Designing a nanobody against a bacterial peptidase A2 domain

A site built from beta strands and loops poses a mixed chemical problem: a binder must cover nonpolar side chains without stranding nearby charges or backbone groups that would otherwise bond with water. Here that site belongs to a bacterial peptidase A2 domain-containing protein, and the binder is a nanobody.

Target sequence: MPCLSGRFDPAIGPLLNVAVLPLGTITPAGLTVSSITTFPALLDTGATMTCISPSIASSLALRPIGMRTMVSATHSTPVNTYLVDLILPFGQAGFTMAGKEVMEFAAAPGSPYQMLVGRDIICRGTLALSFDGHYTFSL

Starting nanobody: QLQLVESGGGLVQAGGSLRLSCTASGSADYMGWFRQGPGKEREFVAYINVGSGSTYYADSVKGRFTISRDNAKNTLYLQMNSLKSEDTAVYYCAAVNEDVLPSYVWGKGTRVTVSS

Backbone model:
């Protein structure tokens, strides 16, 4: 039963480093790539679907597989979607989520995160946020 | 626990057709096909979300390949039409059951050779 815990800034929320990989990178023989890049991700119960910034998509040379509608304050915008492999930082081996569809979202310049981990992942487990700035996340 | 057995690979002439099958021994939330050509990295071919039925294809195979699933047989198919020499590869079935272990389960692969 994998579990993460740590501290978070209440003004931002809990952050964790997630490996984002092109689809099919994880194999029984190991990774098909020579290096792994991780990105800071917000655990975001307000996000229905896990999202990545355009900078992540471009840095990994991801090709869109489709589009979905993202709702903003006064209107909706079509955004790209991508199919990726994810590794969440549970323990030494990590917790893999293969073949995840993720949406593109616009991260502000200088944002402490480039990625949102949404309810499509969070609701498979438990996320607890405490008044004293501690969190736990188990899957 | 979950095991995948591919079949249907073989030698086929360019322009021909071939259907790959992958039988799963258990439940999967996602299933897909990947391939690795000679001297190339493994690449995505097609994917199906078993629950929603949504299908996705790599640009290089769109319009030529069709992924489908027979729920009663717990079998994934890849119908490959208008085959080209660049489709020559070992084709791998992959599956994920998010409720058990979300890592990939991979088949051993089935070889497809397209000759001119």
């Amino acid at each position: 039963m994998p579990c993460l815990s740590g501290r978070f800034d209440p003004a931002i929320g809990p952050l964790l480093n997630v490996a984002v990989l092109p689809l099919g990178t994880i194999t029984p023989a190991g990774l098909t790539v020579s290096s792994i890049t991780t990105f800071p991700a917000l655990l975001d119960t307000g996000a229905t679907m896990t999202c990545i910034s355009p900078s992540i998509a471009s840095s990994l040379a991801l090709r869109p597989i489709g589009m979905r509608t993202m709702v903003s304050a006064t209107h909706s915008t079509p955004v790209n979607t991508y199919l990726v492999d994810l590794i969440l930082p549970f323990g030494q081996a990590g917790f893999t989520m293969a073949g995840k569809e993720v949406m593109e979202f616009a991260a502000a310049p200088g944002s402490p995160y480039q990625m949102l981990v949404g309810r499509d992942i969070i609701c498979r487990g438990t996320l607890a946020l405490s008044f004293d700035g501690h969190y736990t996340f188990s899957l | 626990q979950l095991q995948l057995v591919e079949s249907g690979g073989g030698l086929v002439q360019a322009g021909g057709s071939l259907r790959l099958s992958c039988t799963a021994s258990g439940s999967a939330d996602y299933m897909g096909w990947f391939r690795q050509g000679p001297g190339k990295e493994r690449e995505f071919v097609a994917y199906i979300n078993v629950g929603s039925g949504s299908t996705y294809y790599a640009d290089s195979v769109k319009g030529r390949f069709t992924i489908s699933r027979d729920n009663a047989k717990n079998t994934l198919y890849l119908q490959m039409n208008s085959l080209k020499s660049e489709d020559t590869a070992v084709y791998y079935c992959a599956a994920v059951n998010e409720d058990v272990l979300p890592s990939y389960v991979w088949g051993k692969g089935t070889r497809v050779t397209v000759s001119s």

Every structure and every effect on binding is a computed judgment of a modelled interface, not a measurement. Residues are numbered sequentially along each chain, not by an antibody scheme. Each design is compared with its parent, the best design so far. CDR1, CDR2 and CDR3 are the nanobody's variable loops.

1. Q: The starting nanobody has no reliable placement on the target, so its contacts are unknown. What does Y56->P, just after CDR2, do? A: It scores below the parent, and the placement stays uncertain. Proline removes an aromatic ring and a backbone hydrogen-bond donor, and either loss could matter.

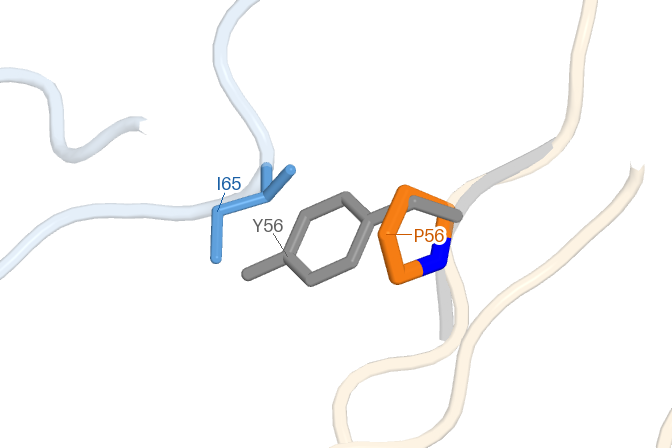
Y56->P near target I65, with the old binder laid onto the new pose, the old side chain gray, the new one orange and the target blue. Only one of the repeated predictions is pictured each time, with dashes for its possible hydrogen bonds; the text goes by what most predictions agree on, which may be fewer bonds.

2. Q: How does Y47->W, which enlarges an aromatic side chain just before CDR2, compare? A: It scores about level with the parent and is not kept. No dependable binding mode emerges, so this only hints that the position tolerates another large ring.

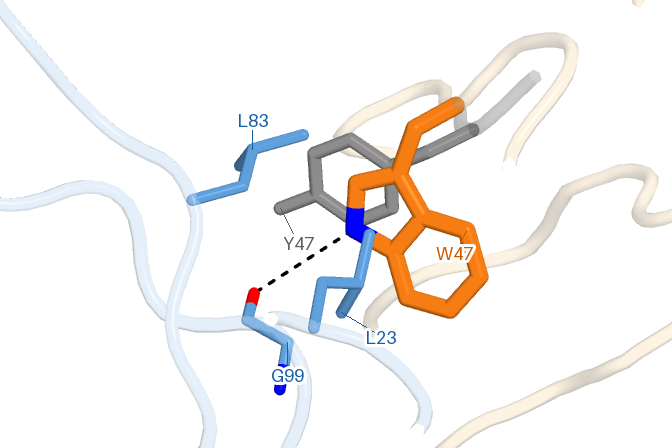
Y47->W beside target L23, L83 and G99.

3. Q: What happens when V96->F replaces a small branched side chain early in CDR3 with a ring? A: The swap is predicted to weaken binding. The added bulk may be hard to accommodate, but there are no trustworthy contacts to confirm this.

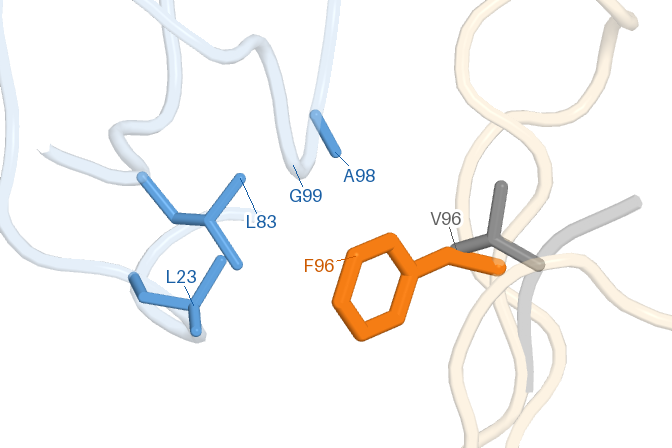
V96->F near target L23, L83, A98 and G99, with the old binder laid onto the new pose.

4. Q: E98->T trades a negative charge in CDR3 for a short, neutral side chain. How does it fare? A: It underperforms the parent in silico, and the complex remains ill defined. Removing this charge is apparently not enough to help.

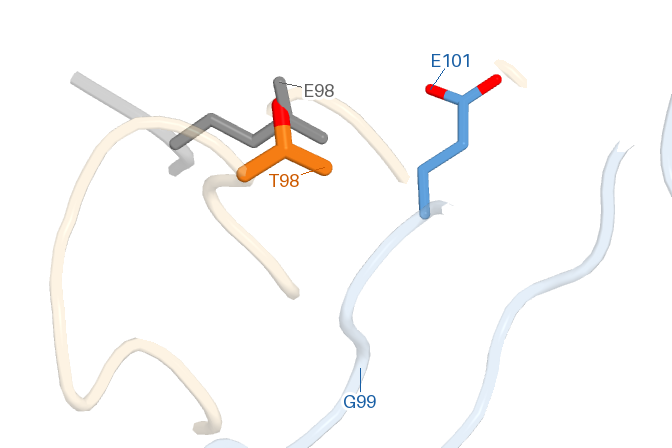
E98->T near target G99 and E101, with the old binder superimposed on the new pose.

5. Q: What comes of Y47->S + Y56->N, which puts small polar residues on both flanks of CDR2? A: The pair scores below the parent, again without a settled position. Lost aromatic surface is a plausible cause, though the two swaps cannot be separated.

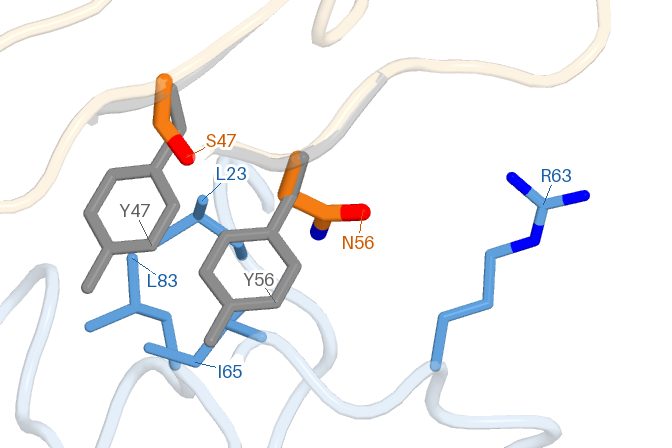
Y47->S + Y56->N near target L23, R63, I65 and L83, with the old binder laid onto the new pose.

6. Q: Y30->E + Y104->I places an acid in CDR1 and a branched hydrocarbon late in CDR3. What is the effect? A: The design is predicted to weaken binding. Its placement is too uncertain to show why, or which swap is responsible.

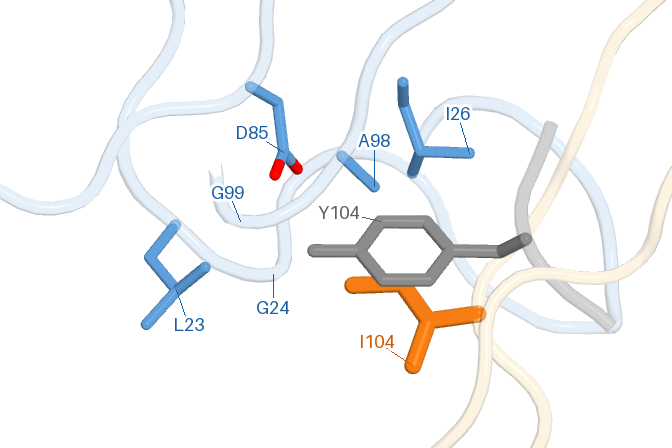
The Y104->I swap with target L23, G24, I26, D85, A98 and G99.

7. Q: What does E98->W do by replacing the CDR3 glutamate with a broad aromatic ring system? A: It outperforms the starting nanobody in silico and becomes the parent. The complex is now well defined: binder W98 rests against target M97, K100 and R124 and hydrogen-bonds to the backbone of target A98. Since threonine does not help here, the gain probably comes from a ring that can cover methionine and the long stems of lysine and arginine.

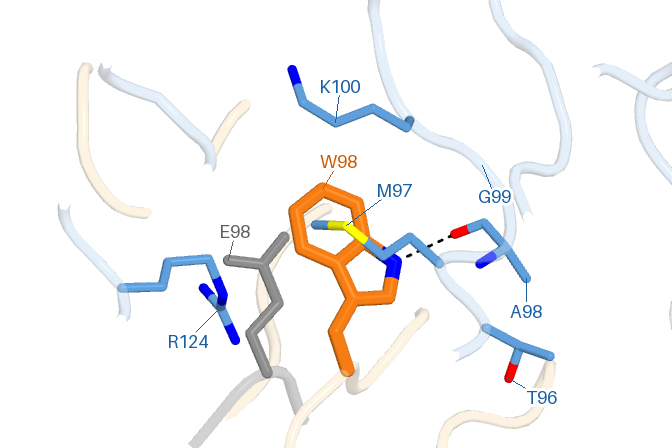
E98->W among target T96, M97, A98, G99, K100 and R124.

8. Q: Binder S54 only grazes target R68, while binder Y56 lies against target I65, R68 and E101 and hydrogen-bonds to the latter two. How does S54->T + Y56->T fare? A: It scores far below the parent, and the defined binding mode disappears. Threonine probably cannot match the reach of tyrosine's ring and hydroxyl, although the swap at 54 may contribute.

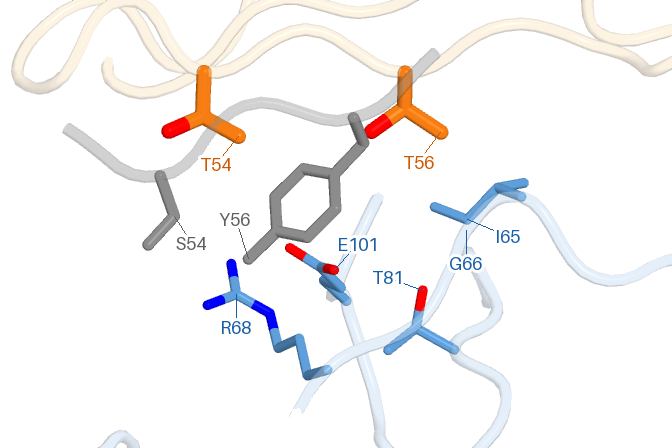
S54->T + Y56->T with target I65, G66, R68, T81 and E101.

9. Q: Binder S103, in CDR3, has no consistent contact with the target. What does S103->I do? A: It is predicted to weaken binding greatly, leaving no reliable placement. Lost contacts cannot explain this; perhaps isoleucine's branching next to the backbone disturbs the loop.

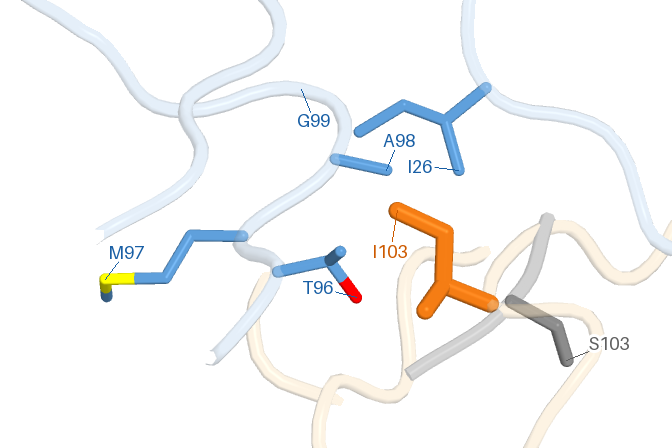
S103->I near target I26 and T96 through G99, with the variant laid onto the parent's pose.

10. Q: Binder V96 sits against target A98. What follows when V96->I adds a single carbon? A: The design underperforms by a wide margin in silico, and its position becomes uncertain. Phenylalanine also scores lower here, which suggests little room for anything larger than valine.

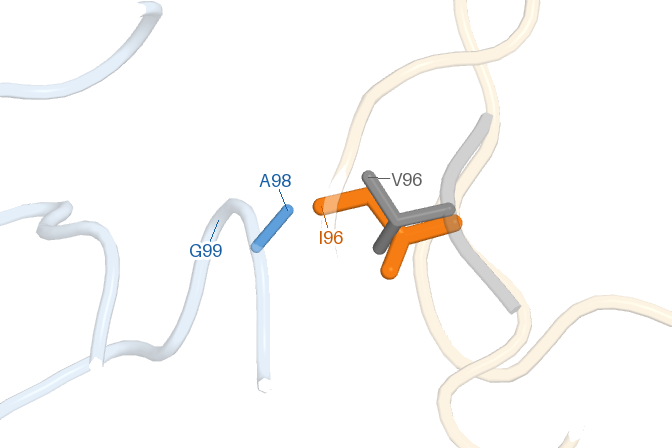
V96->I beside target A98 and G99, with the variant superimposed on the parent's pose.

11. Q: Binder S54 brushes target R68. Binder Y104 contacts target L23, A98 and G99 and hydrogen-bonds to target D85 and the backbone of target G24 and G99. What does S54->W + Y104->D do? A: It scores far below the parent and has no clear binding mode. Aspartate may be ill suited to nonpolar neighbours and the like charge of target D85, but the bulky tryptophan could also be responsible.

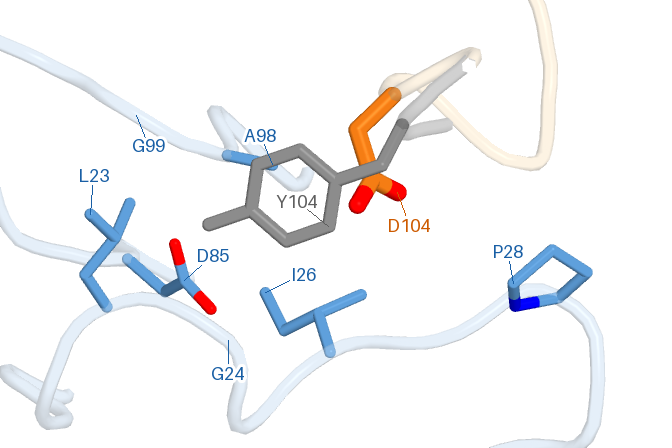
The Y104->D swap near target L23, G24, D85, A98 and G99, with the variant laid onto the parent's pose.

12. Q: Binder P102, in CDR3, leans on target T96. How does P102->H compare? A: It is predicted to weaken binding, and the nanobody can no longer be placed with confidence. Proline restricts the backbone, so it may hold a loop shape that histidine does not.

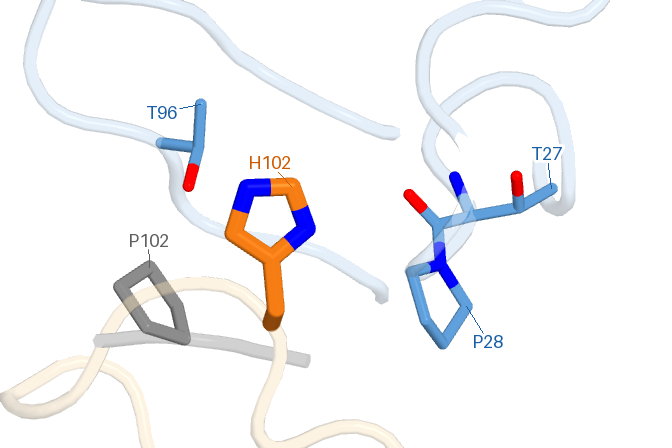
P102->H near target T27, P28 and T96, with the variant overlaid on the parent's pose.

13. Q: Binder Y104 touches target L23, A98 and G99, with hydrogen bonds to target G24, D85 and G99. What is the result of Y104->L? A: It scores far above the parent and is carried forward with W98. Binder L104 keeps only the contact with target L23, while binder F34 now meets target L83 and binder E41 forms a salt bridge with target R63. A smaller nonpolar side chain may let the whole nanobody seat better, outweighing the lost hydrogen bonds. The earlier isoleucine is no direct comparison, since it has a different shape, parent and companion swap.

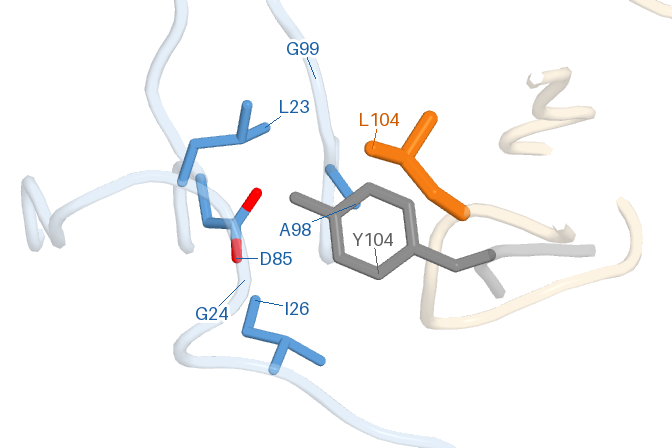
Y104->L with target L23, G24, I26, D85, A98 and G99.

14. Q: Binder Y47 rests on target L83 and hydrogen-bonds to the backbone of target G99, and binder S103 now touches target I26 and T27. What does Y47->L + S103->F do? A: It underperforms heavily in silico. Binder L47 still reaches target L83 but loses the hydrogen bond, and binder F103 merely skims target A98. Binder Y30 also parts from target E101, and binder E41 loses its salt bridge. The missing hydrogen bond may let the interface shift, but neither swap is isolated.

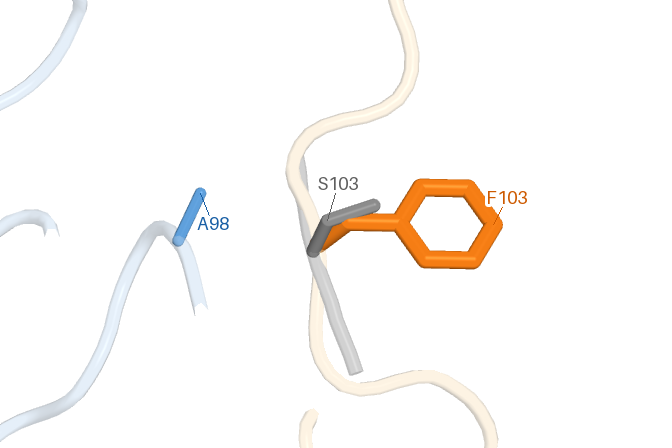
The S103->F swap beside target A98, with the old binder laid onto the new pose.

15. Q: Binder W98 covers target F95, M97, K100 and R124 and bonds to the backbone of target A98, while binder S103 meets target I26 and T27. How does W98->Y + S103->Y fare? A: It is predicted to strengthen binding, and both tyrosines join L104 in the parent. Binder Y98 contacts target M97, A98, K100 and R124, hydrogen-bonding to the backbone of both A98 and K100. Binder Y103 spans target I26, T27 and P28. Binder Y30 gains packing and a hydrogen bond with target K100, and binder N49 bonds to target E101, although binder F34 leaves target L83 and binder E41 loses its salt bridge. Added hydrogen bonding and wider loop coverage probably outweigh those losses, with the credit belonging to the pair.

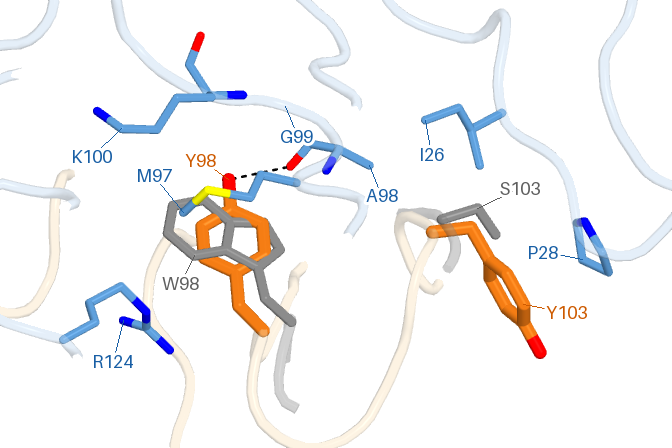
W98->Y + S103->Y among target I26, P28, M97, A98, G99, K100 and R124.

16. Q: Binder Y47 still touches target L83 and bonds to the backbone of target G99. What happens with Y47->N, a shorter polar side chain? A: It scores far below the parent and loses its defined placement. Asparagine probably lacks the reach and nonpolar surface to do both jobs. That fits the lower-scoring designs containing serine or leucine here, and the level result with tryptophan, another large ring able to donate a hydrogen bond.

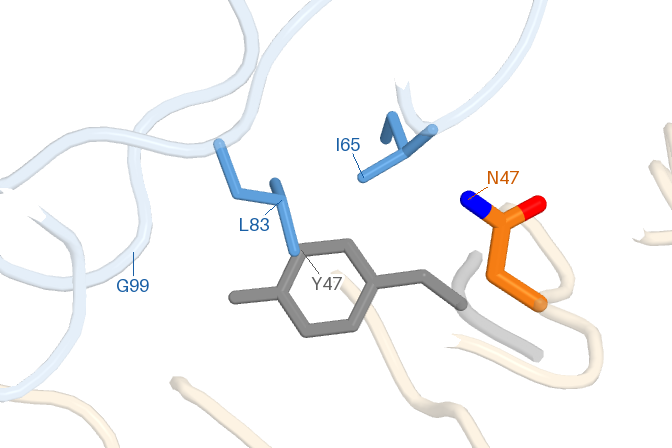
Y47->N with target I65, L83 and G99.

The best design overall is design 15, which carries E98->Y + S103->Y + Y104->L relative to the start. It scores far above the starting nanobody, and its interface is predicted with confidence.

Final nanobody: QLQLVESGGGLVQAGGSLRLSCTASGSADYMGWFRQGPGKEREFVAYINVGSGSTYYADSVKGRFTISRDNAKNTLYLQMNSLKSEDTAVYYCAAVNYDVLPYLVWGKGTRVTVSS

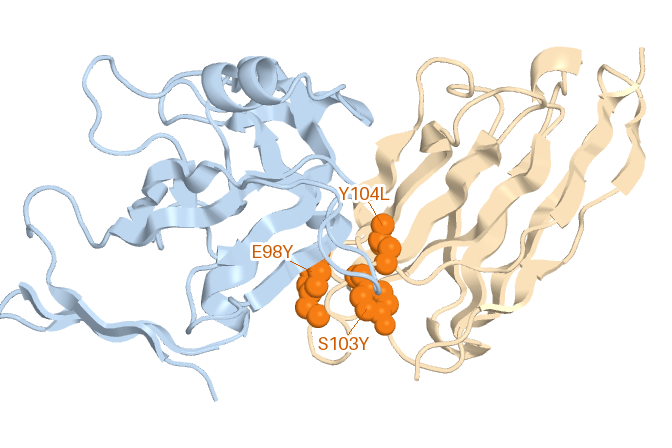
The whole final complex, with the target pale blue, the binder pale orange and the side chains that differ from the start as orange spheres.

What does this target want from a binder? The predictions favor an aromatic side chain at binder position 98 that covers target M97, K100 and R124, with hydrogen bonding to that strand's backbone. They favor leucine at 104 against target L23 and, in combination with tyrosine at 98, tyrosine at 103 across target I26, T27 and P28. Two original tyrosines appear worth keeping: binder Y47 links target L83 and G99, and binder Y56 spans target I65, R68, T81 and E101.

Around this core, the modelled interface pairs binder D29 and D99 with target R124 in salt bridges, and binder Y30 and N49 with target E101 in hydrogen bonds. Binder F34 covers target L23, binder F44 covers target I65 and L83, and binder P102 makes a backbone hydrogen bond with target T96.

The predictions argue against shrinking the binder's tyrosines at 47 and 56, enlarging V96, or placing threonine at 98, histidine at 102 or isoleucine at 103. Acids at 30 and 104 are also suspect, though they appear only in paired swaps.